# Shaping a nanobody against a VapC family toxin

An aspartate sits on a helix of the target, beside a glutamate and between two methionines, placing negative charge amid greasy side chains. The target is a type II toxin-antitoxin system VapC family toxin from Phascolarctobacterium, and the binder is a 113-residue nanobody.

Target sequence: MDNKEKQLRSVFLDTNIWIELLALRTPREEHEKKQSAQASALLKSLLSDKRRICSCYEQLIEIVNAIQKVKQKAFSKKQKEAGKKGIGSVKEYRRYPEFSATAAVCKMAIEDIKHMADVEQHADVPIEQILDNLHLIDINDYIYYNYCKKNNLEMYTFDKELKELDKFTVVTLLS

Starting nanobody: QVQLVESGGGLVQPGRSLRLSCAASGYEGIILTMAWYRQAPGKQRELVASINIANLTRYADSVKGRFTISRDNGKNTVYLQMNSLKPEDTAVYYCNVLYGEYWGQGTQVTVSS

A model of the two together, with the target as the first chain:
Amino acid sequence: MDNKEKQLRSVFLDTNIWIELLALRTPREEHEKKQSAQASALLKSLLSDKRRICSCYEQLIEIVNAIQKVKQKAFSKKQKEAGKKGIGSVKEYRRYPEFSATAAVCKMAIEDIKHMADVEQHADVPIEQILDNLHLIDINDYIYYNYCKKNNLEMYTFDKELKELDKFTVVTLLS
Amino acid sequence: QVQLVESGGGLVQPGRSLRLSCAASGYEGIILTMAWYRQAPGKQRELVASINIANLTRYADSVKGRFTISRDNGKNTVYLQMNSLKPEDTAVYYCNVLYGEYWGQGTQVTVSS
């Protein structure tokens, strides 16, 4: 059967898959190397099959925050290695000229994601629904799961617990 | 252990061309974005060009129309074709394959009469 004739659901990549694809840090442990390889293989497959990739504004914010945190920690390590005081937060890191390079990285990463994915301006998950479910899962995971359910998207994730909560065949587990 | 090996730098006269290449090895995944940066003496490192896996390209204004970035995904290799070189292009050119995590050692480009 020709895959071009088969209409597959559009895809949503969990944030940790995007973070692996950005490869902001070298994977050190075997499970990290495996996840990095799996994220890369997934993206290659999606692009080859011309599968539509979707994201939302909330996810872009999460990605930008994650990039800043990784870069702040790396800068803090370099400061300590040079005999200087470590940097404990992104707020503190913003005071350094080196933060400009991190801001540029964030802009470039978001441009790349927007080139590869259709980004919705709002996931449109009601705040009261989010508040009623705080005890179950992370706010962002709840938002993305329900966004995917509402829009009939196939959500890829490494998160086994999210898959266990999935009652509507929304989640595809990598691993 | 990701390794980036740059080549193609050198000394050339203004108006001539050079082609830089950078091969990435030791990385099993797909490299999302590959880039060339440059740093002239006394200046900050600046992005020259980048290309992502889906062929979105970026160029610094100072090189637009003269430089062309391309990639061979089968070899994890990025190229920079530098035409109409000017003395202002003199710098160490660095290969970068991911958002600042992996850097090459740099290759010197000198444009001088």

All structures and outcomes here are computed rather than measured, so real binding may differ. Numbering is sequential along each chain and follows no antibody scheme. Each step modifies the best design so far, the incumbent, and is judged against it.

## Step 1

N52Y, I53V and E101V together: keep or toss, binding-wise?

Prediction: Toss; binding worsens greatly. In the incumbent, Asn52 hydrogen-bonds to target Asp112, Ile53 rests against target Leu47, and Glu101 lies along target Leu24 and Arg25. The variant cannot be placed reliably on the target, and no single replacement can be blamed.

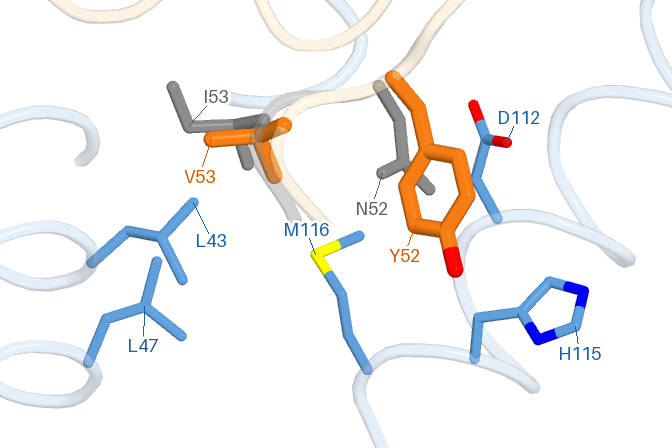
N52Y and I53V near target Leu47, Asp112 and Met116, with old side chains gray, new ones orange and target residues blue. Dashes in these pictures mark polar contacts in a single prediction; a bond that most other predictions lack is treated as absent in the text.

## Step 2

Is N52H deleterious to binding of the target?

Prediction: Yes, deleterious. Histidine at this CDR2 position touches target Asp112 and Met116 but lacks asparagine's hydrogen bond to Asp112. That bond seems worth more than added bulk.

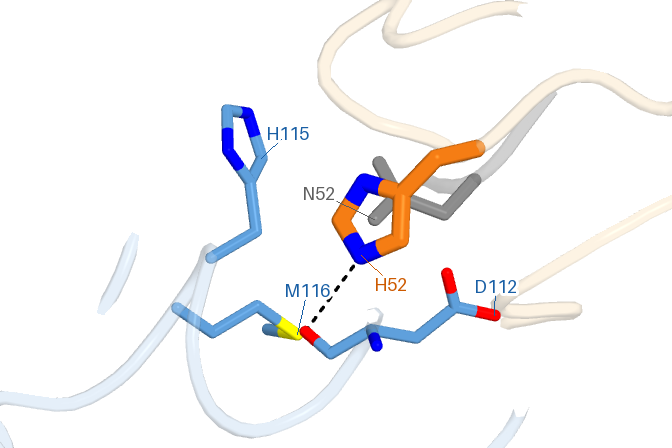
N52H with target Asp112, His115 and Met116.

## Step 3

Good or bad for binding: Y99I?

Prediction: Neither; binding is about the same, and the incumbent stays. In CDR3, Tyr99 nestles against target Leu22, Val105, Met108 and Ala109 and hydrogen-bonds to Asp112. Isoleucine keeps Leu22 and Ala109, trading the others for Leu24 and Ile67. New hydrogen bonds from binder Tyr27 and Leu32 to the target backbone may offset the losses.

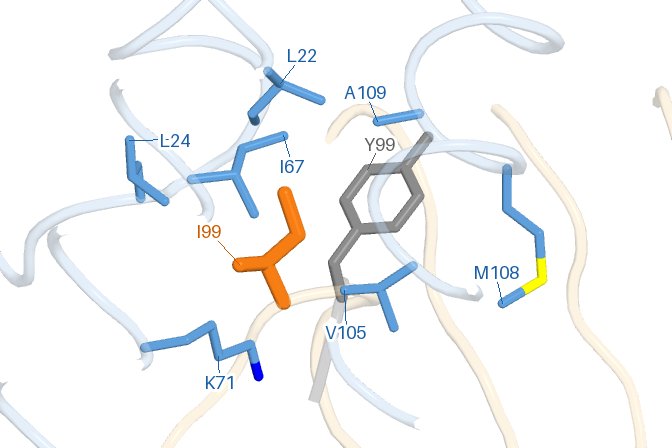
Y99I among target Leu22, Leu24, Ile67 and Ala109.

## Step 4

R58K: keep or toss?

Prediction: Toss; binding worsens. Arg58 in CDR2 forms salt bridges with target Glu111 and Asp112, leans on Met108 and hydrogen-bonds to its backbone. Lysine retains only the Glu111 bridge, probably because one amine cannot span as many partners as arginine's broad guanidinium group.

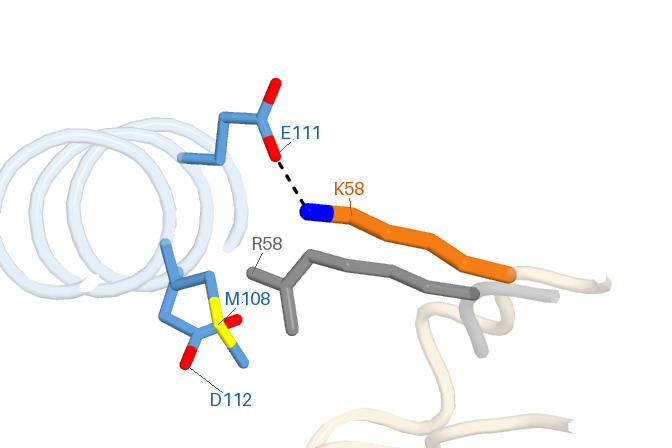
R58K with target Met108, Glu111 and Asp112.

## Step 5

Is L56E deleterious to binding?

Prediction: Yes, deleterious. Leucine and glutamate at this CDR2 position both lie against target His115, so the contacts reveal little. Repulsion from the target's nearby Glu111 and Asp112 may contribute.

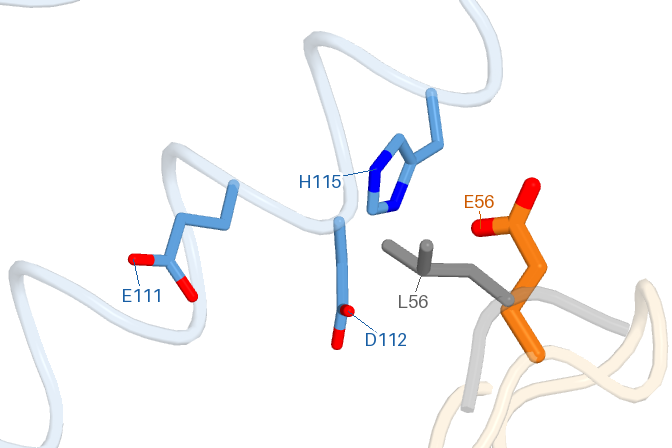
L56E near target Glu111, Asp112 and His115.

## Step 6

Good or bad for binding: R58L?

Prediction: Very bad. Leucine still touches target Met108 but gives up the hydrogen bond to its backbone and the salt bridges to Glu111 and Asp112. Lysine's smaller penalty suggests that positive charge matters here.

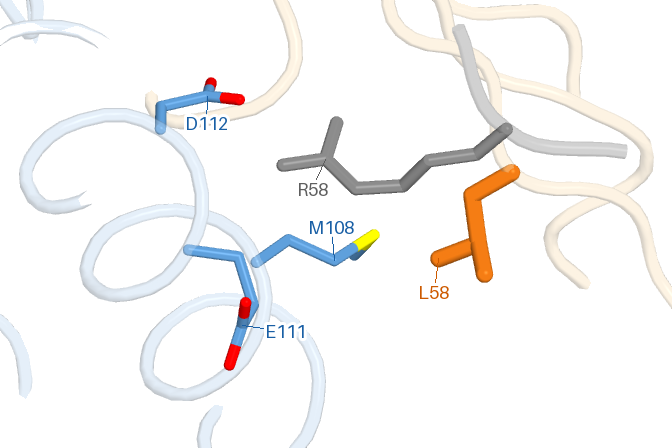
R58L beside target Met108, Glu111 and Asp112.

## Step 7

L56S: keep or toss, binding-wise?

Prediction: Toss; binding worsens. Serine, like leucine, contacts target His115. Since serine is uncharged, repulsion cannot explain both setbacks at this position; perhaps serine and glutamate each offer the histidine ring less nonpolar surface.

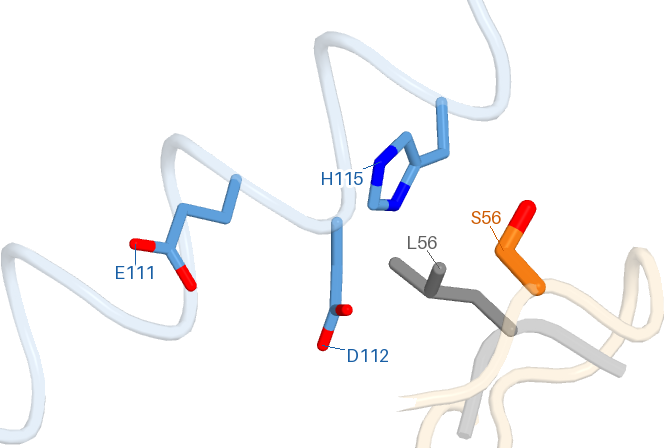
L56S with target Glu111, Asp112 and His115.

## Step 8

Is T33R deleterious to binding of the target?

Prediction: No, it is advantageous, and T33R is carried forward. Thr33 in CDR1 only hydrogen-bonds to target Asp112, whereas arginine forms salt bridges with Glu111 and Asp112 and rests on Met108. Binder Arg58 cedes its hold on target Met108 and Asp112. Meanwhile, binder Asn52 gains a hydrogen bond to target His115, and binder Leu32 meets target Leu21 and Leu22. A long, positive side chain appears well placed to reach the acidic pair.

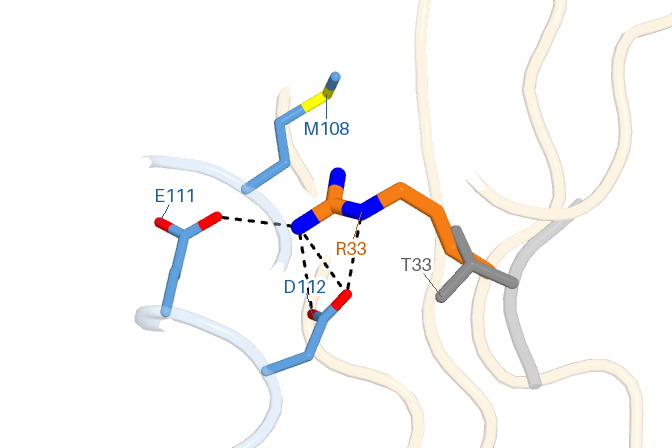
T33R with target Met108, Glu111 and Asp112.

## Step 9

Good or bad for binding: Y99W?

Prediction: Bad. Tryptophan keeps tyrosine's hydrophobic partners, reaches target Leu24 and hydrogen-bonds to the backbone of Leu22. However, the bond to target Asp112 disappears, as does the one from binder Asn52 to target His115. The larger ring apparently does not repay those losses.

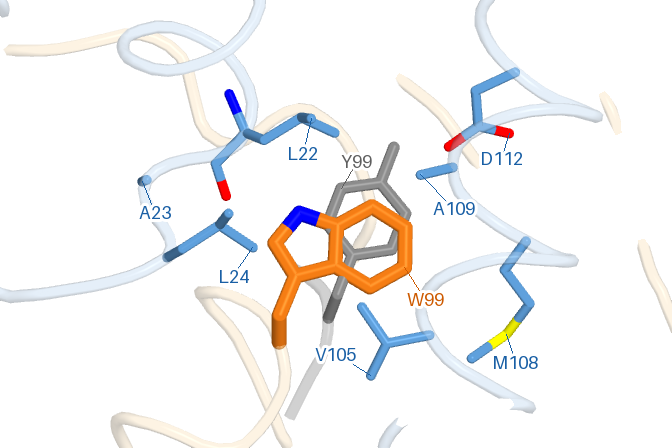
Y99W among target Leu22, Leu24, Met108 and Asp112.

## Step 10

Y99K: keep or toss?

Prediction: Toss; binding worsens sharply. Lysine abandons tyrosine's hydrophobic patch and target Asp112, lying instead along Ala23, Leu24 and Arg25 in an altered pose. The cost of burying a charge among nonpolar side chains is a likely cause.

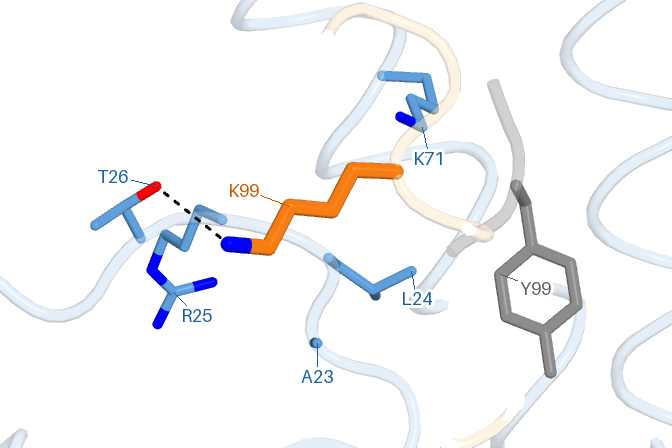
Y99K near target Ala23, Leu24 and Arg25, with the old binder superimposed on the new pose.

## Step 11

Is A54N deleterious to binding?

Prediction: Yes, deleterious. Ala54 in CDR2 only grazes target His115 and Met116. Asparagine adds a hydrogen bond to the His115 backbone, but binder Asn52 loses its own bond to that residue, which may be a poor exchange.

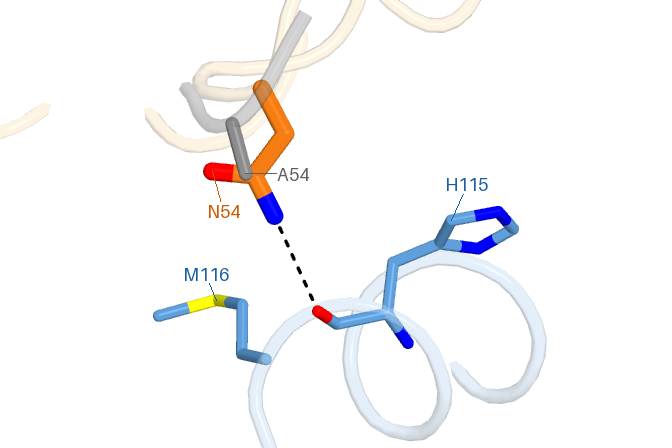
A54N beside target His115 and Met116.

## Step 12

Good or bad for binding: Y99F?

Prediction: Bad. Phenylalanine preserves the hydrophobic contacts but has no hydroxyl for target Asp112, and binder Asn52 again loses its bond to target His115. The hydroxyl seems useful in this incumbent, although isoleucine, tried before T33R and with different contacts, manages without it.

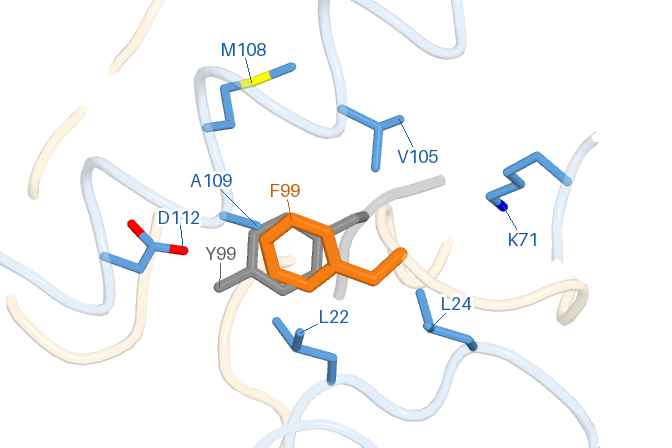
Y99F among target Leu22, Val105, Met108, Ala109 and Asp112.

## Step 13

L98H: keep or toss, binding-wise?

Prediction: Keep; binding improves, and L98H joins T33R in the incumbent. Both side chains at this CDR3 position touch target Ala23, so the benefit may be indirect. Binder Arg33 gains a hydrogen bond to the backbone of target Met108, and binder Tyr99 reaches target Leu24.

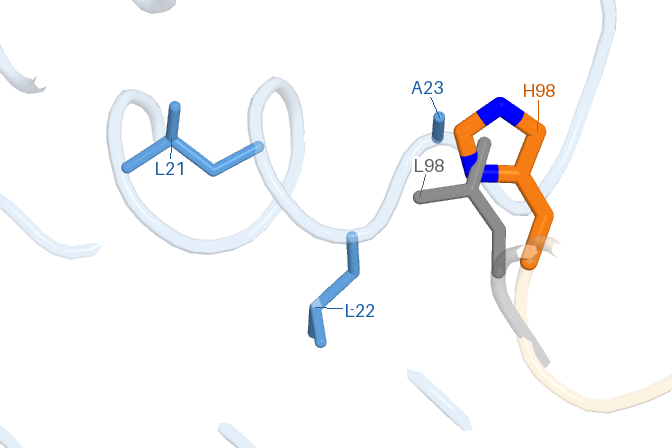
L98H with target Leu21, Leu22 and Ala23.

## Step 14

Is N52L deleterious to binding of the target?

Prediction: Yes, severely. Leucine is close to asparagine in size and still touches target Asp112, but its side chain cannot hydrogen-bond to Asp112 or His115. Binder Arg33 also loses target Met108 and its salt bridge to Glu111. As with N52H, the amide's hydrogen bonding looks hard to replace.

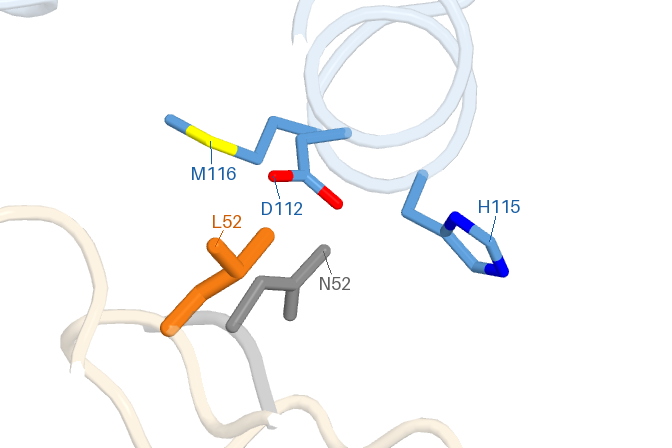
N52L near target Asp112, His115 and Met116.

## Step 15

Good or bad for binding: R33E?

Prediction: Bad. Reversing the charge removes the salt bridges to target Glu111 and Asp112, and glutamate scarcely reaches Met108 or Asp112. Binder Arg58 resumes its earlier contacts with those two residues, possibly cushioning the loss.

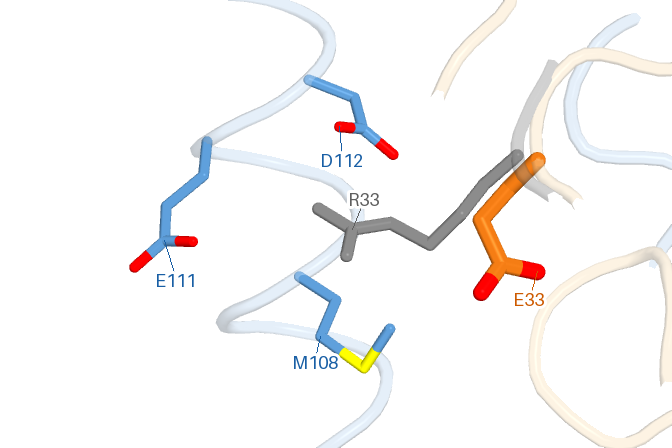
R33E with target Met108, Glu111 and Asp112.

## Step 16

G29L, L56H and E101L together: keep or toss?

Prediction: Keep; binding improves, and all three enter the incumbent. In CDR1, Gly29 hardly meets target Ser40, whereas leucine covers Ser36, Ala37 and Ser40. Binder His56 stays against target His115 but lacks leucine's contact with Glu111. In CDR3, Leu101 gives up glutamate's salt bridge to target Lys71, keeps Leu24 and adds Arg25. Extra nonpolar contact may explain the gain, but no one replacement can take the credit.

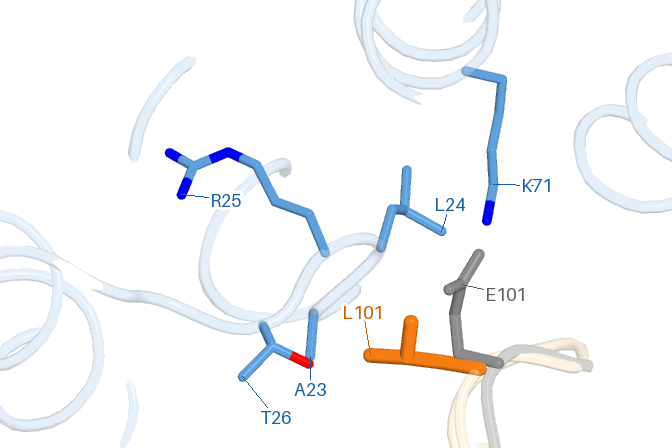
E101L near target Leu24, Arg25 and Lys71.

## What this target wants from a binder

The best design carries G29L, T33R, L56H, L98H and E101L. It is predicted to bind far better than the starting nanobody, and its interface is modelled with confidence.

Final nanobody: QVQLVESGGGLVQPGRSLRLSCAASGYELIILRMAWYRQAPGKQRELVASINIANHTRYADSVKGRFTISRDNGKNTVYLQMNSLKPEDTAVYYCNVHYGLYWGQGTQVTVSS

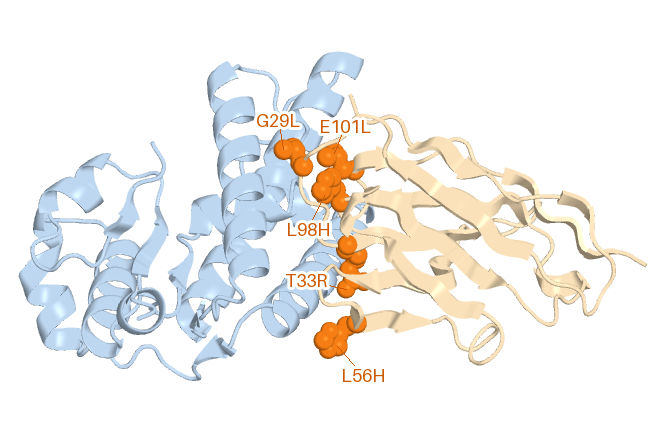
The final complex, with the target pale blue, the binder pale orange and side chains that differ from the start as orange spheres.

The predictions favor surrounding target Glu111 and Asp112 with positive charge and hydrogen bonds, supplied by arginine at binder positions 33 and 58 and asparagine at 52. Binder Tyr99 links this polar network to the hydrophobic patch around target Leu22 and Met108. Histidine is preferred to leucine at binder position 98.

Around that center, binder Ile30, Leu32 and Ile53 provide nonpolar contact, though none is tested alone. Binder Leu29, His56 and Leu101 are supported only as a group.

On the binder, the predictions argue against glutamate at 33 or 56, serine at 56, histidine or leucine at 52, asparagine at 54, and lysine or leucine at 58. With Arg33 present, they also disfavor phenylalanine, tryptophan and especially lysine at 99.